The target is dynein light chain from Digenea.

Target sequence: MPDVKALILSAEMDFDMQDEALQVAAEAVDRCTAPEEIPGYIKREFDNKHDAPWHCVVGKNFYSYFTYETDKFIFFTLRGKDFLLYKTPK

Starting nanobody, numbered sequentially along the chain: QVQLQESGGGLVQAGGSLRLSCAASGTTFIINYMGWYRQAPGKERELVAGILRGGQTLYADSVKSRFTISRDNAKNTVYLQMNSLKPEDTAVYYCAAVVHRGSVQRYWGQGTQVTVSS

This is the structural model for those sequences.
């Protein structure tokens, strides 16, 4: 089981789904060798499990502005990286 | 627009202490996340400590038990008490804030230098 030491910086999301986001992000960090692969890994996992389309941004210094579906947004820090994950309406 | 101003940096001998402060202006909202990051020459910026408005904290392993983050929500101000300082703690320390109003925006301060002499 990956060590999920994280801090949820902002979220509008069910608690179970928040936990899943942290676990999938930890898995992505462990499995991906190149950092640019991490957002795609997380997006594909969420698209497969939770109705597409999801969007993921990973980094240390970025600005964002976006619209998201009710209760389908999380922004968190894990292993020194910031993660933004959200779903848009179809 | 949120603006962050750090203070409290300086030169200190190993084993000493410093207290950093960072005040946010340009908003009347209580900022949800505030944190401290640091960057030493030739290294990437790294998380030192973060705190949510509800008091939940996260620390880098390298500073655990020596540094304490706290905040004053009424002032949108975050503090970092740094004890038992080591030369390895030498870096520019940056304050950060995350604001969520329709979207997520992260803001950075200009940084304050901390130098720990051996």
């Amino acid at each position: 089981m990956p060590d999920v030491k994280a801090l949820i910086l902002s979220a509008e999301m069910d608690f179970d789904m928040q936990d899943e986001a942290l676990q999938v992000a930890a898995e992505a960090v462990d499995r991906c060798t190149a950092p640019e692969e991490i957002p795609g890994y997380i997006k594909r996992e969420f698209d497969n499990k939770h109705d597409a389309p999801w969007h993921c941004v990973v980094g240390k210094n970025f600005y964002s502005y976006f619209t998201y579906e009710t209760d389908k947004f999380i922004f968190f820090t894990l292993r020194g990286k910031d993660f933004l994950l959200y779903k848009t309406p179809k | 627009q949120v603006q962050l101003q750090e203070s409290g940096g300086g030169l200190v001998q190993a084993g000493g202490s410093l207290r950093l402060s960072c005040a946010a202006s340009g908003t009347t909202f209580i900022i949800n996340y505030m944190g401290w990051y640091r960057q030493a020459p030739g290294k990437e910026r790294e998380l030192v400590a973060g705190i949510l408005r509800g008091g939940q904290t996260l620390y880098a392993d390298s500073v655990k038990s020596r540094f304490t983050i706290s905040r004053d929500n009424a002032k949108n101000t975050v503090y970092l008490q740094m004890n038992s300082l080591k030369p390895e703690d030498t870096a520019v320390y940056y304050c950060a804030a995350v604001v969520h109003r329709g979207s997520v925006q992260r803001y950075w301060g200009q940084g304050t230098q901390v130098t720990v002499s051996s």

All structures and binding changes described here are computed predictions, not laboratory measurements.

In step 1, swapping in Y33F+Q56K+S103D is predicted to leave the nanobody a weaker binder. In the starting design, Tyr33 of CDR1 rests against target Leu7 and Leu9, Gln56 of CDR2 against Leu7, and Ser103 of CDR3 against Tyr65 and Phe66. The substitutions remove a hydroxyl and place two charges beside nonpolar surface. The variant has no reliable modelled pose, and their separate effects cannot be distinguished. The starting design remains the current lead.

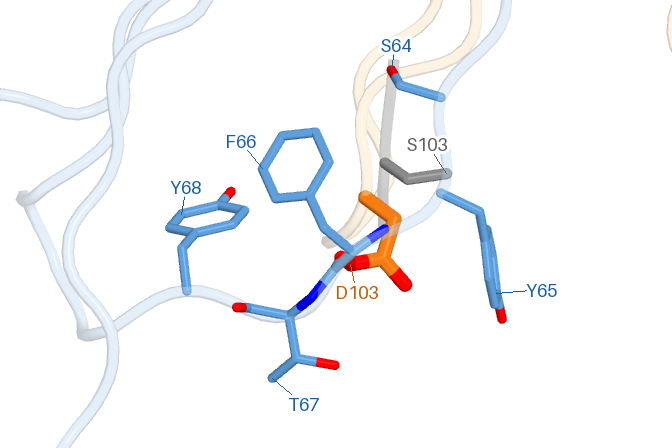
S103D beside target Tyr65 and Phe66, with the old side chain gray, the new one orange and target residues blue. Dashes in these pictures mark polar contacts in a single prediction; the text follows the consensus of the predictions, so the two can differ.

Step 2, V104I: no appreciable change in predicted binding. Val104 of CDR3 sits against target Phe66, Phe73 and Phe75, and its backbone hydrogen bonds to target Ser64. Isoleucine keeps the aromatic contacts but not the bond. The patch appears to tolerate an extra carbon without rewarding it, and valine stays.

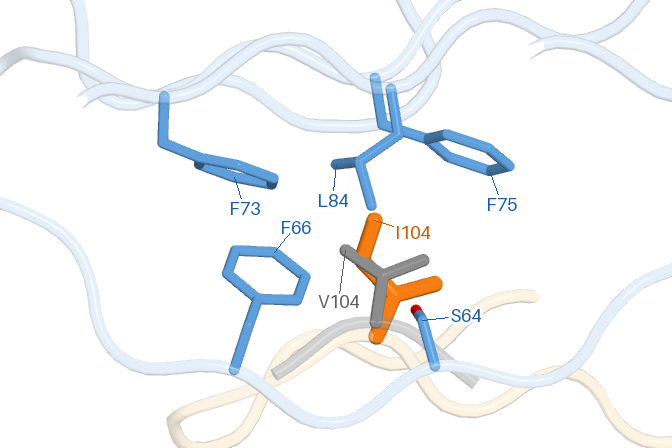
V104I with target Ser64, Phe66, Phe73 and Phe75.

For V104F in step 3, the predicted result is poorer binding. No dependable pose emerges. Since valine and isoleucine both fit against the target's phenylalanines, a rigid ring is probably too large or the wrong shape for the space. The substitution is dropped.

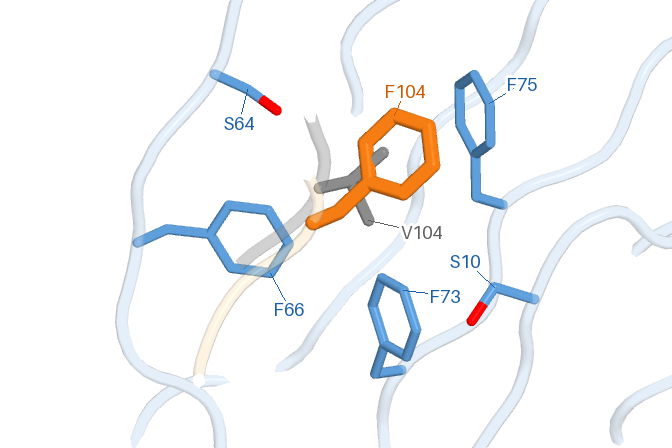
V104F among target Phe66, Phe73 and Phe75.

Introducing V98I in step 4 is expected to weaken binding. Val98 of CDR3 makes hydrophobic contact with target Leu9 and Phe75, whereas the isoleucine variant cannot be placed with confidence. The extra carbon tolerated at binder position 104 may crowd this site, so Val98 is retained.

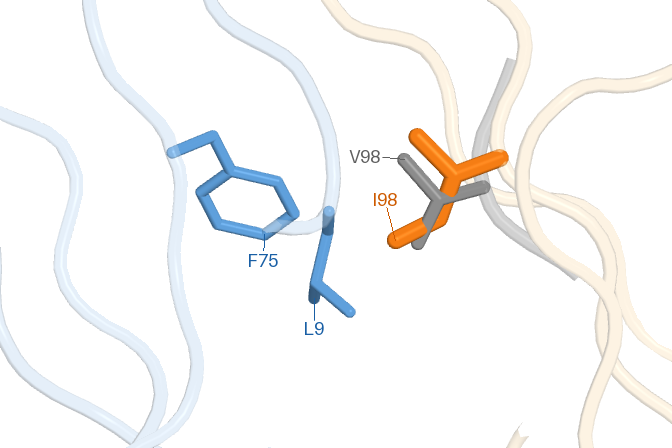
V98I next to target Leu9 and Phe75.

Step 5, I51T: essentially the same predicted binding. Ile51 of CDR2 only grazes target Leu7, as does threonine. A smaller, more polar side chain probably matters little this far from the target, and the current lead is unchanged.

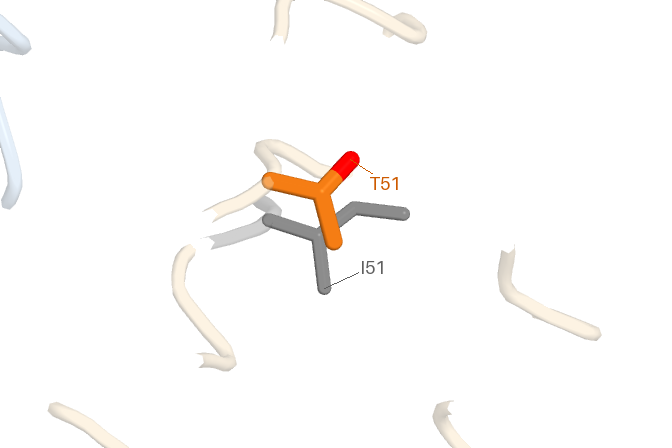
I51T, with no target residue near enough to be drawn.

The predicted effect of L52N in step 6 is improved binding. Leu52 of CDR2 offers only nonpolar contact with target Leu7. Asparagine preserves that contact and adds a hydrogen bond to the backbone of target Ile8, a strand residue whose main chain can partner an amide.

Neighbouring contacts shift as well. Binder Asn32 gives up its bond to the target Leu9 backbone and settles against Ser10, Gln56 eases away from target Leu7, and Val104 loses its backbone bond to target Ser64. The new bond to Ile8 plausibly helps outweigh these losses. This variant becomes the current lead.

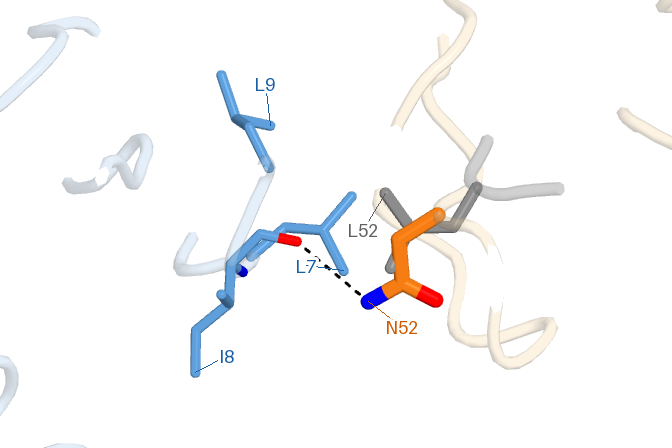
L52N alongside target Leu7, Ile8 and Leu9.

Swapping in Y33W at step 7 is predicted to give a much weaker binder. Tyrosine lies against target Leu7 and Leu9, but with tryptophan no credible pose is found. Although an indole suits leucines chemically, its bulk may prevent CDR1 from seating on this strand. It is not kept.

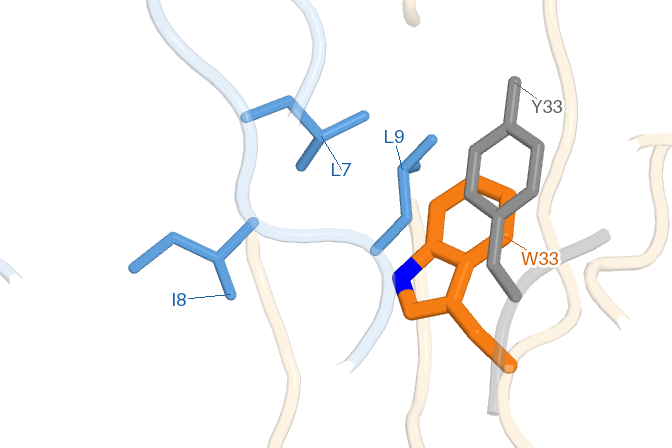
Y33W facing target Leu7, Ile8 and Leu9.

Step 8, G102H: little change in modelled binding. Gly102 of CDR3 only skims target Phe66 and Tyr68, while histidine reaches the ring of Tyr65. Meanwhile, binder His100 loses its hydrogen bonds to target Ser10 and Tyr68 and its contact with Phe73. The gain and losses may offset each other, and glycine stays.

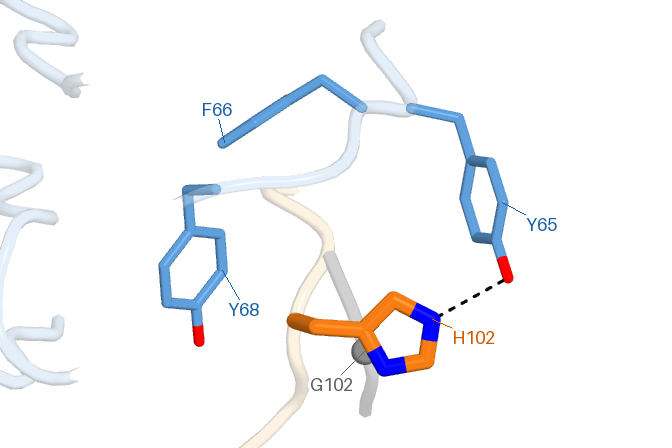
G102H near target Tyr65, Phe66 and Tyr68.

For Y33L+N52W+Q105L in step 9, the prediction is far poorer binding. The set replaces the binder's ring on target Leu7 and Leu9, the amide bonded to the Ile8 backbone, and a CDR3 glutamine in marginal contact with target Ser64 and Tyr65. The resulting pose is too uncertain to interpret. Tryptophan is unlikely to reproduce the Asn52 bond, but no substitution is isolated, and all are discarded.

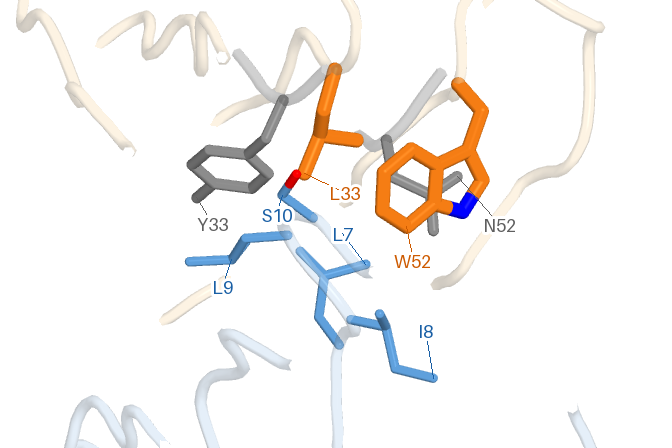
N52W and Y33L along the target strand from Leu7 to Ser10.

Introducing N32D in step 10 is expected to strengthen binding. Asn32 of CDR1 touches target Ser10, and aspartate adds a hydrogen bond to that contact. A carboxylate is a good acceptor for a serine hydroxyl, which may explain the gain. Binder His100 also switches its hydrogen bond from target Ser10 to Glu12. The current lead now carries N32D+L52N.

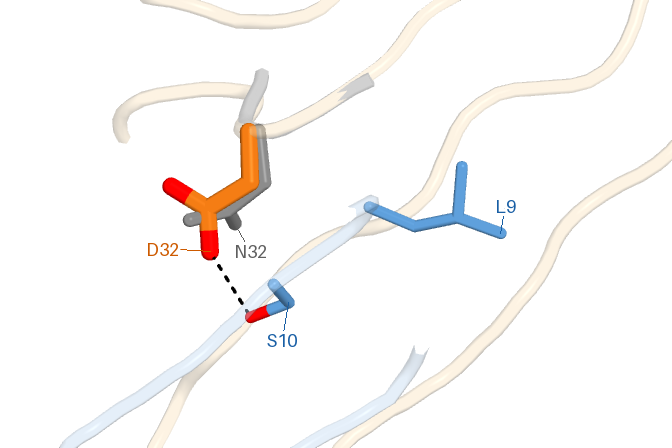
N32D beside target Leu9 and Ser10.

Step 11, Q56V+L58Y+Q105W: a much worse binder by prediction. In CDR2, position 56 loses its faint contact with target Leu7, and Tyr58 keeps Leu7 but not the Lys5 contact that leucine makes. In CDR3, Gln105 hydrogen bonds to the backbone of target Ser64 in the current lead, whereas tryptophan merely brushes that residue. The bond from binder His100 to target Glu12 also disappears. The larger rings bring no evident compensation, though the cost cannot be assigned to any one substitution. None is retained.

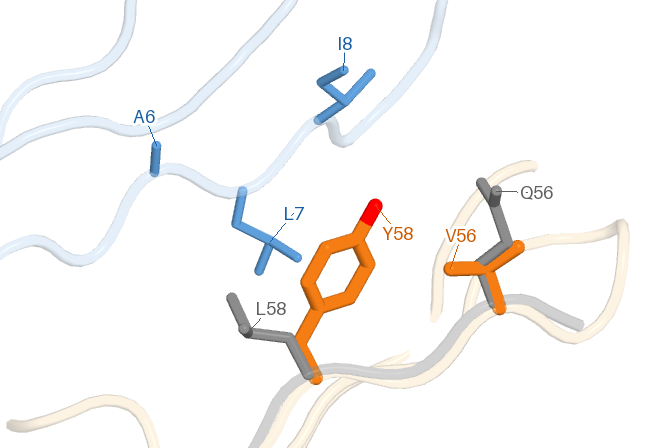
L58Y and Q56V near target Ala6, Leu7 and Ile8, with the old binder superposed on the new pose.

Q56R in step 12 leaves predicted binding about the same. Both glutamine and arginine lie at the fringe of target Leu7, and the added charge finds no partner on the target. The current lead keeps Gln56.

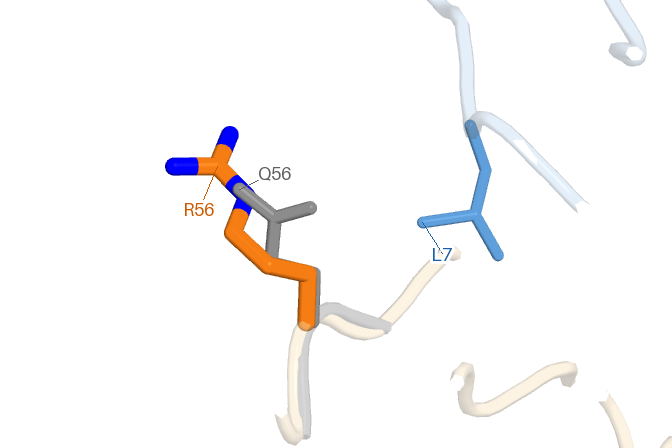
Q56R near target Leu7.

Swapping in T57G+S103Y+R106Y at step 13 is predicted to weaken binding greatly. Glycine removes the slight contact of CDR2 Thr57 with target Leu7, and Tyr103 touches target Tyr65 just as serine does. At CDR3 position 106, tyrosine keeps arginine's contact with target Phe75 but reduces the salt bridge with Asp82 to a hydrogen bond. Binder Gln105 also loses its bond to the target Ser64 backbone. Losing the charge pair is a plausible cause, but it is not tested alone. The set is dropped.

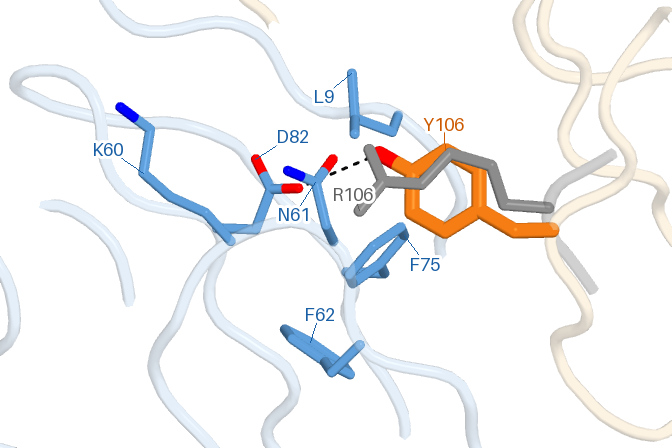
R106Y with target Phe75 and Asp82.

Step 14, N52S: a worse binder in the model. The hydrogen bond from Asn52 to the target Ile8 backbone is lost, and serine is left almost out of contact with Leu7 and Ile8. Together with the leucine result, this suggests that the position needs both polarity and sufficient reach. Asparagine stays.

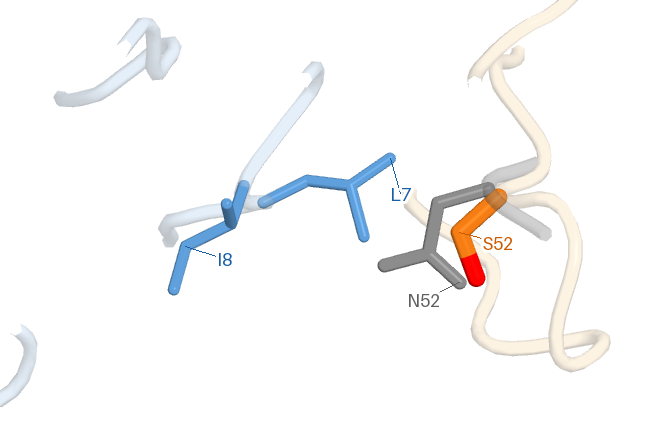
N52S opposite target Leu7 and Ile8.

For Y33R in step 15, the predicted result is far poorer binding, with no trustworthy pose. A long, charged side chain replaces the ring on target Leu7 and Leu9. As with tryptophan, bulk may be a problem, here compounded by a charge facing hydrophobic surface. The current lead is unchanged.

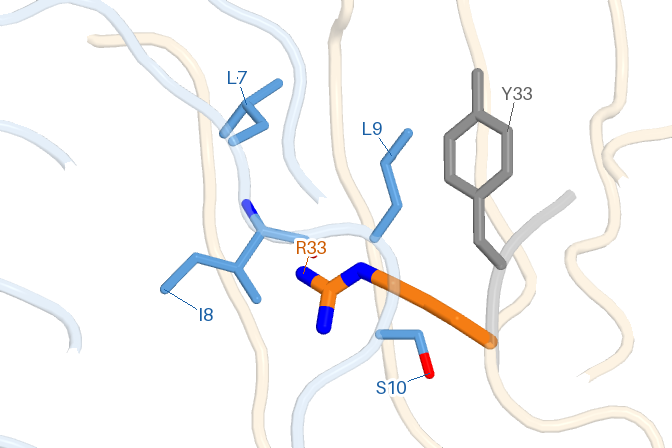
Y33R against the target strand from Leu7 to Ser10.

Introducing Y33A+Q56R+R106K in step 16 is expected to produce a stronger binder. Ala33 retains contact with target Leu9 but not Leu7, and Arg56 remains peripheral to Leu7. Lys106 preserves the salt bridge with target Asp82 while giving up Phe75. Elsewhere, binder Ser103 gains contact with target Phe66, and His100 loses its bond to target Glu12.

Because Q56R alone is neutral, the gain probably arises from Y33A, R106K or the combination. The contacts do not clearly explain it, although smaller side chains may let the loops seat more comfortably. All three substitutions are carried forward.

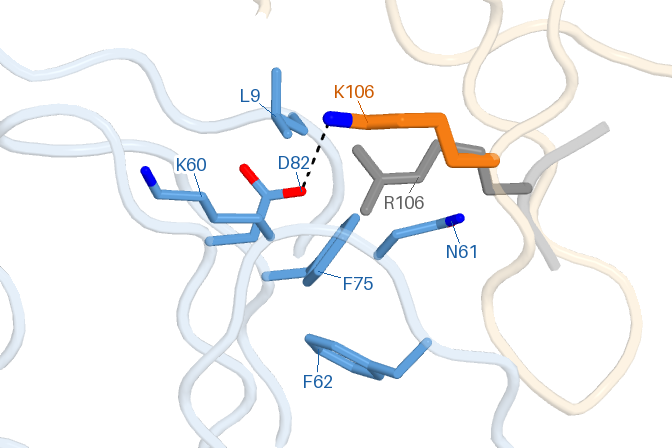
R106K with target Phe75 and Asp82.

The best design overall carries N32D+Y33A+L52N+Q56R+R106K. It has a confidently modelled interface and is predicted to bind far better than the starting nanobody.

Final sequence: QVQLQESGGGLVQAGGSLRLSCAASGTTFIIDAMGWYRQAPGKERELVAGINRGGRTLYADSVKSRFTISRDNAKNTVYLQMNSLKPEDTAVYYCAAVVHRGSVQKYWGQGTQVTVSS

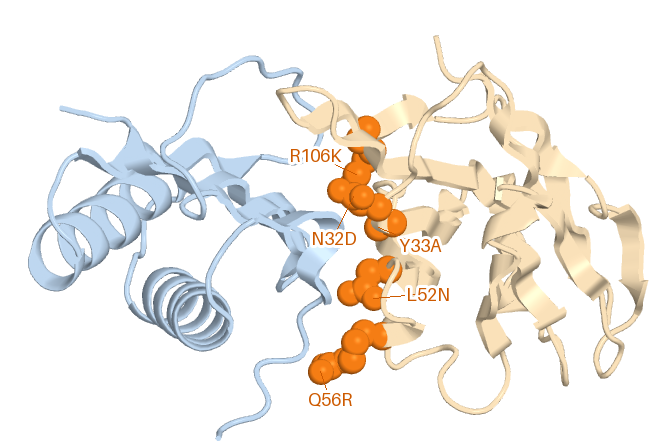
The final complex, with the target pale blue, the binder pale orange and side chains that differ from the start shown as orange spheres.

Along the target strand from Leu7 to Ser10, the predictions favor compact side chains with well-placed polar groups. Binder Asn52 reaches the Ile8 backbone and Asp32 bonds to Ser10, and each substitution improves predicted binding on its own. Leu58 covers target Lys5, Ala6 and Leu7. Alanine suffices against target Leu9 at binder position 33, although it is assessed only in combination.

On the hydrophobic patch formed by target Leu9, Phe66, Phe73 and Phe75, the predictions favor small branched residues: valine at binder position 98, and valine or isoleucine at 104. Around them, binder His100 contacts target Glu12 and Phe73 and bonds to Tyr68, while Ser103, Gln105 and the main chain of Val104 hydrogen bond to target Ser64.

The favored designs also keep a positive residue at binder position 106, opposite target Asp82. Framework residues Glu44 and Asp61 form salt bridges with target Lys60 and Lys5, respectively, and binder Lys64 puts a like charge near Lys5, but none of these is varied. Binder positions 51, 56 and 102 tolerate the single substitutions tried without benefiting from them.

The predictions argue against tryptophan or arginine at binder position 33, isoleucine at 98, phenylalanine at 104, and shortening Asn52 to serine. Every variant that introduces tryptophan, tyrosine or phenylalanine fares worse, often alongside other substitutions, so close fit and matched polar partners appear to serve this target better than added bulk.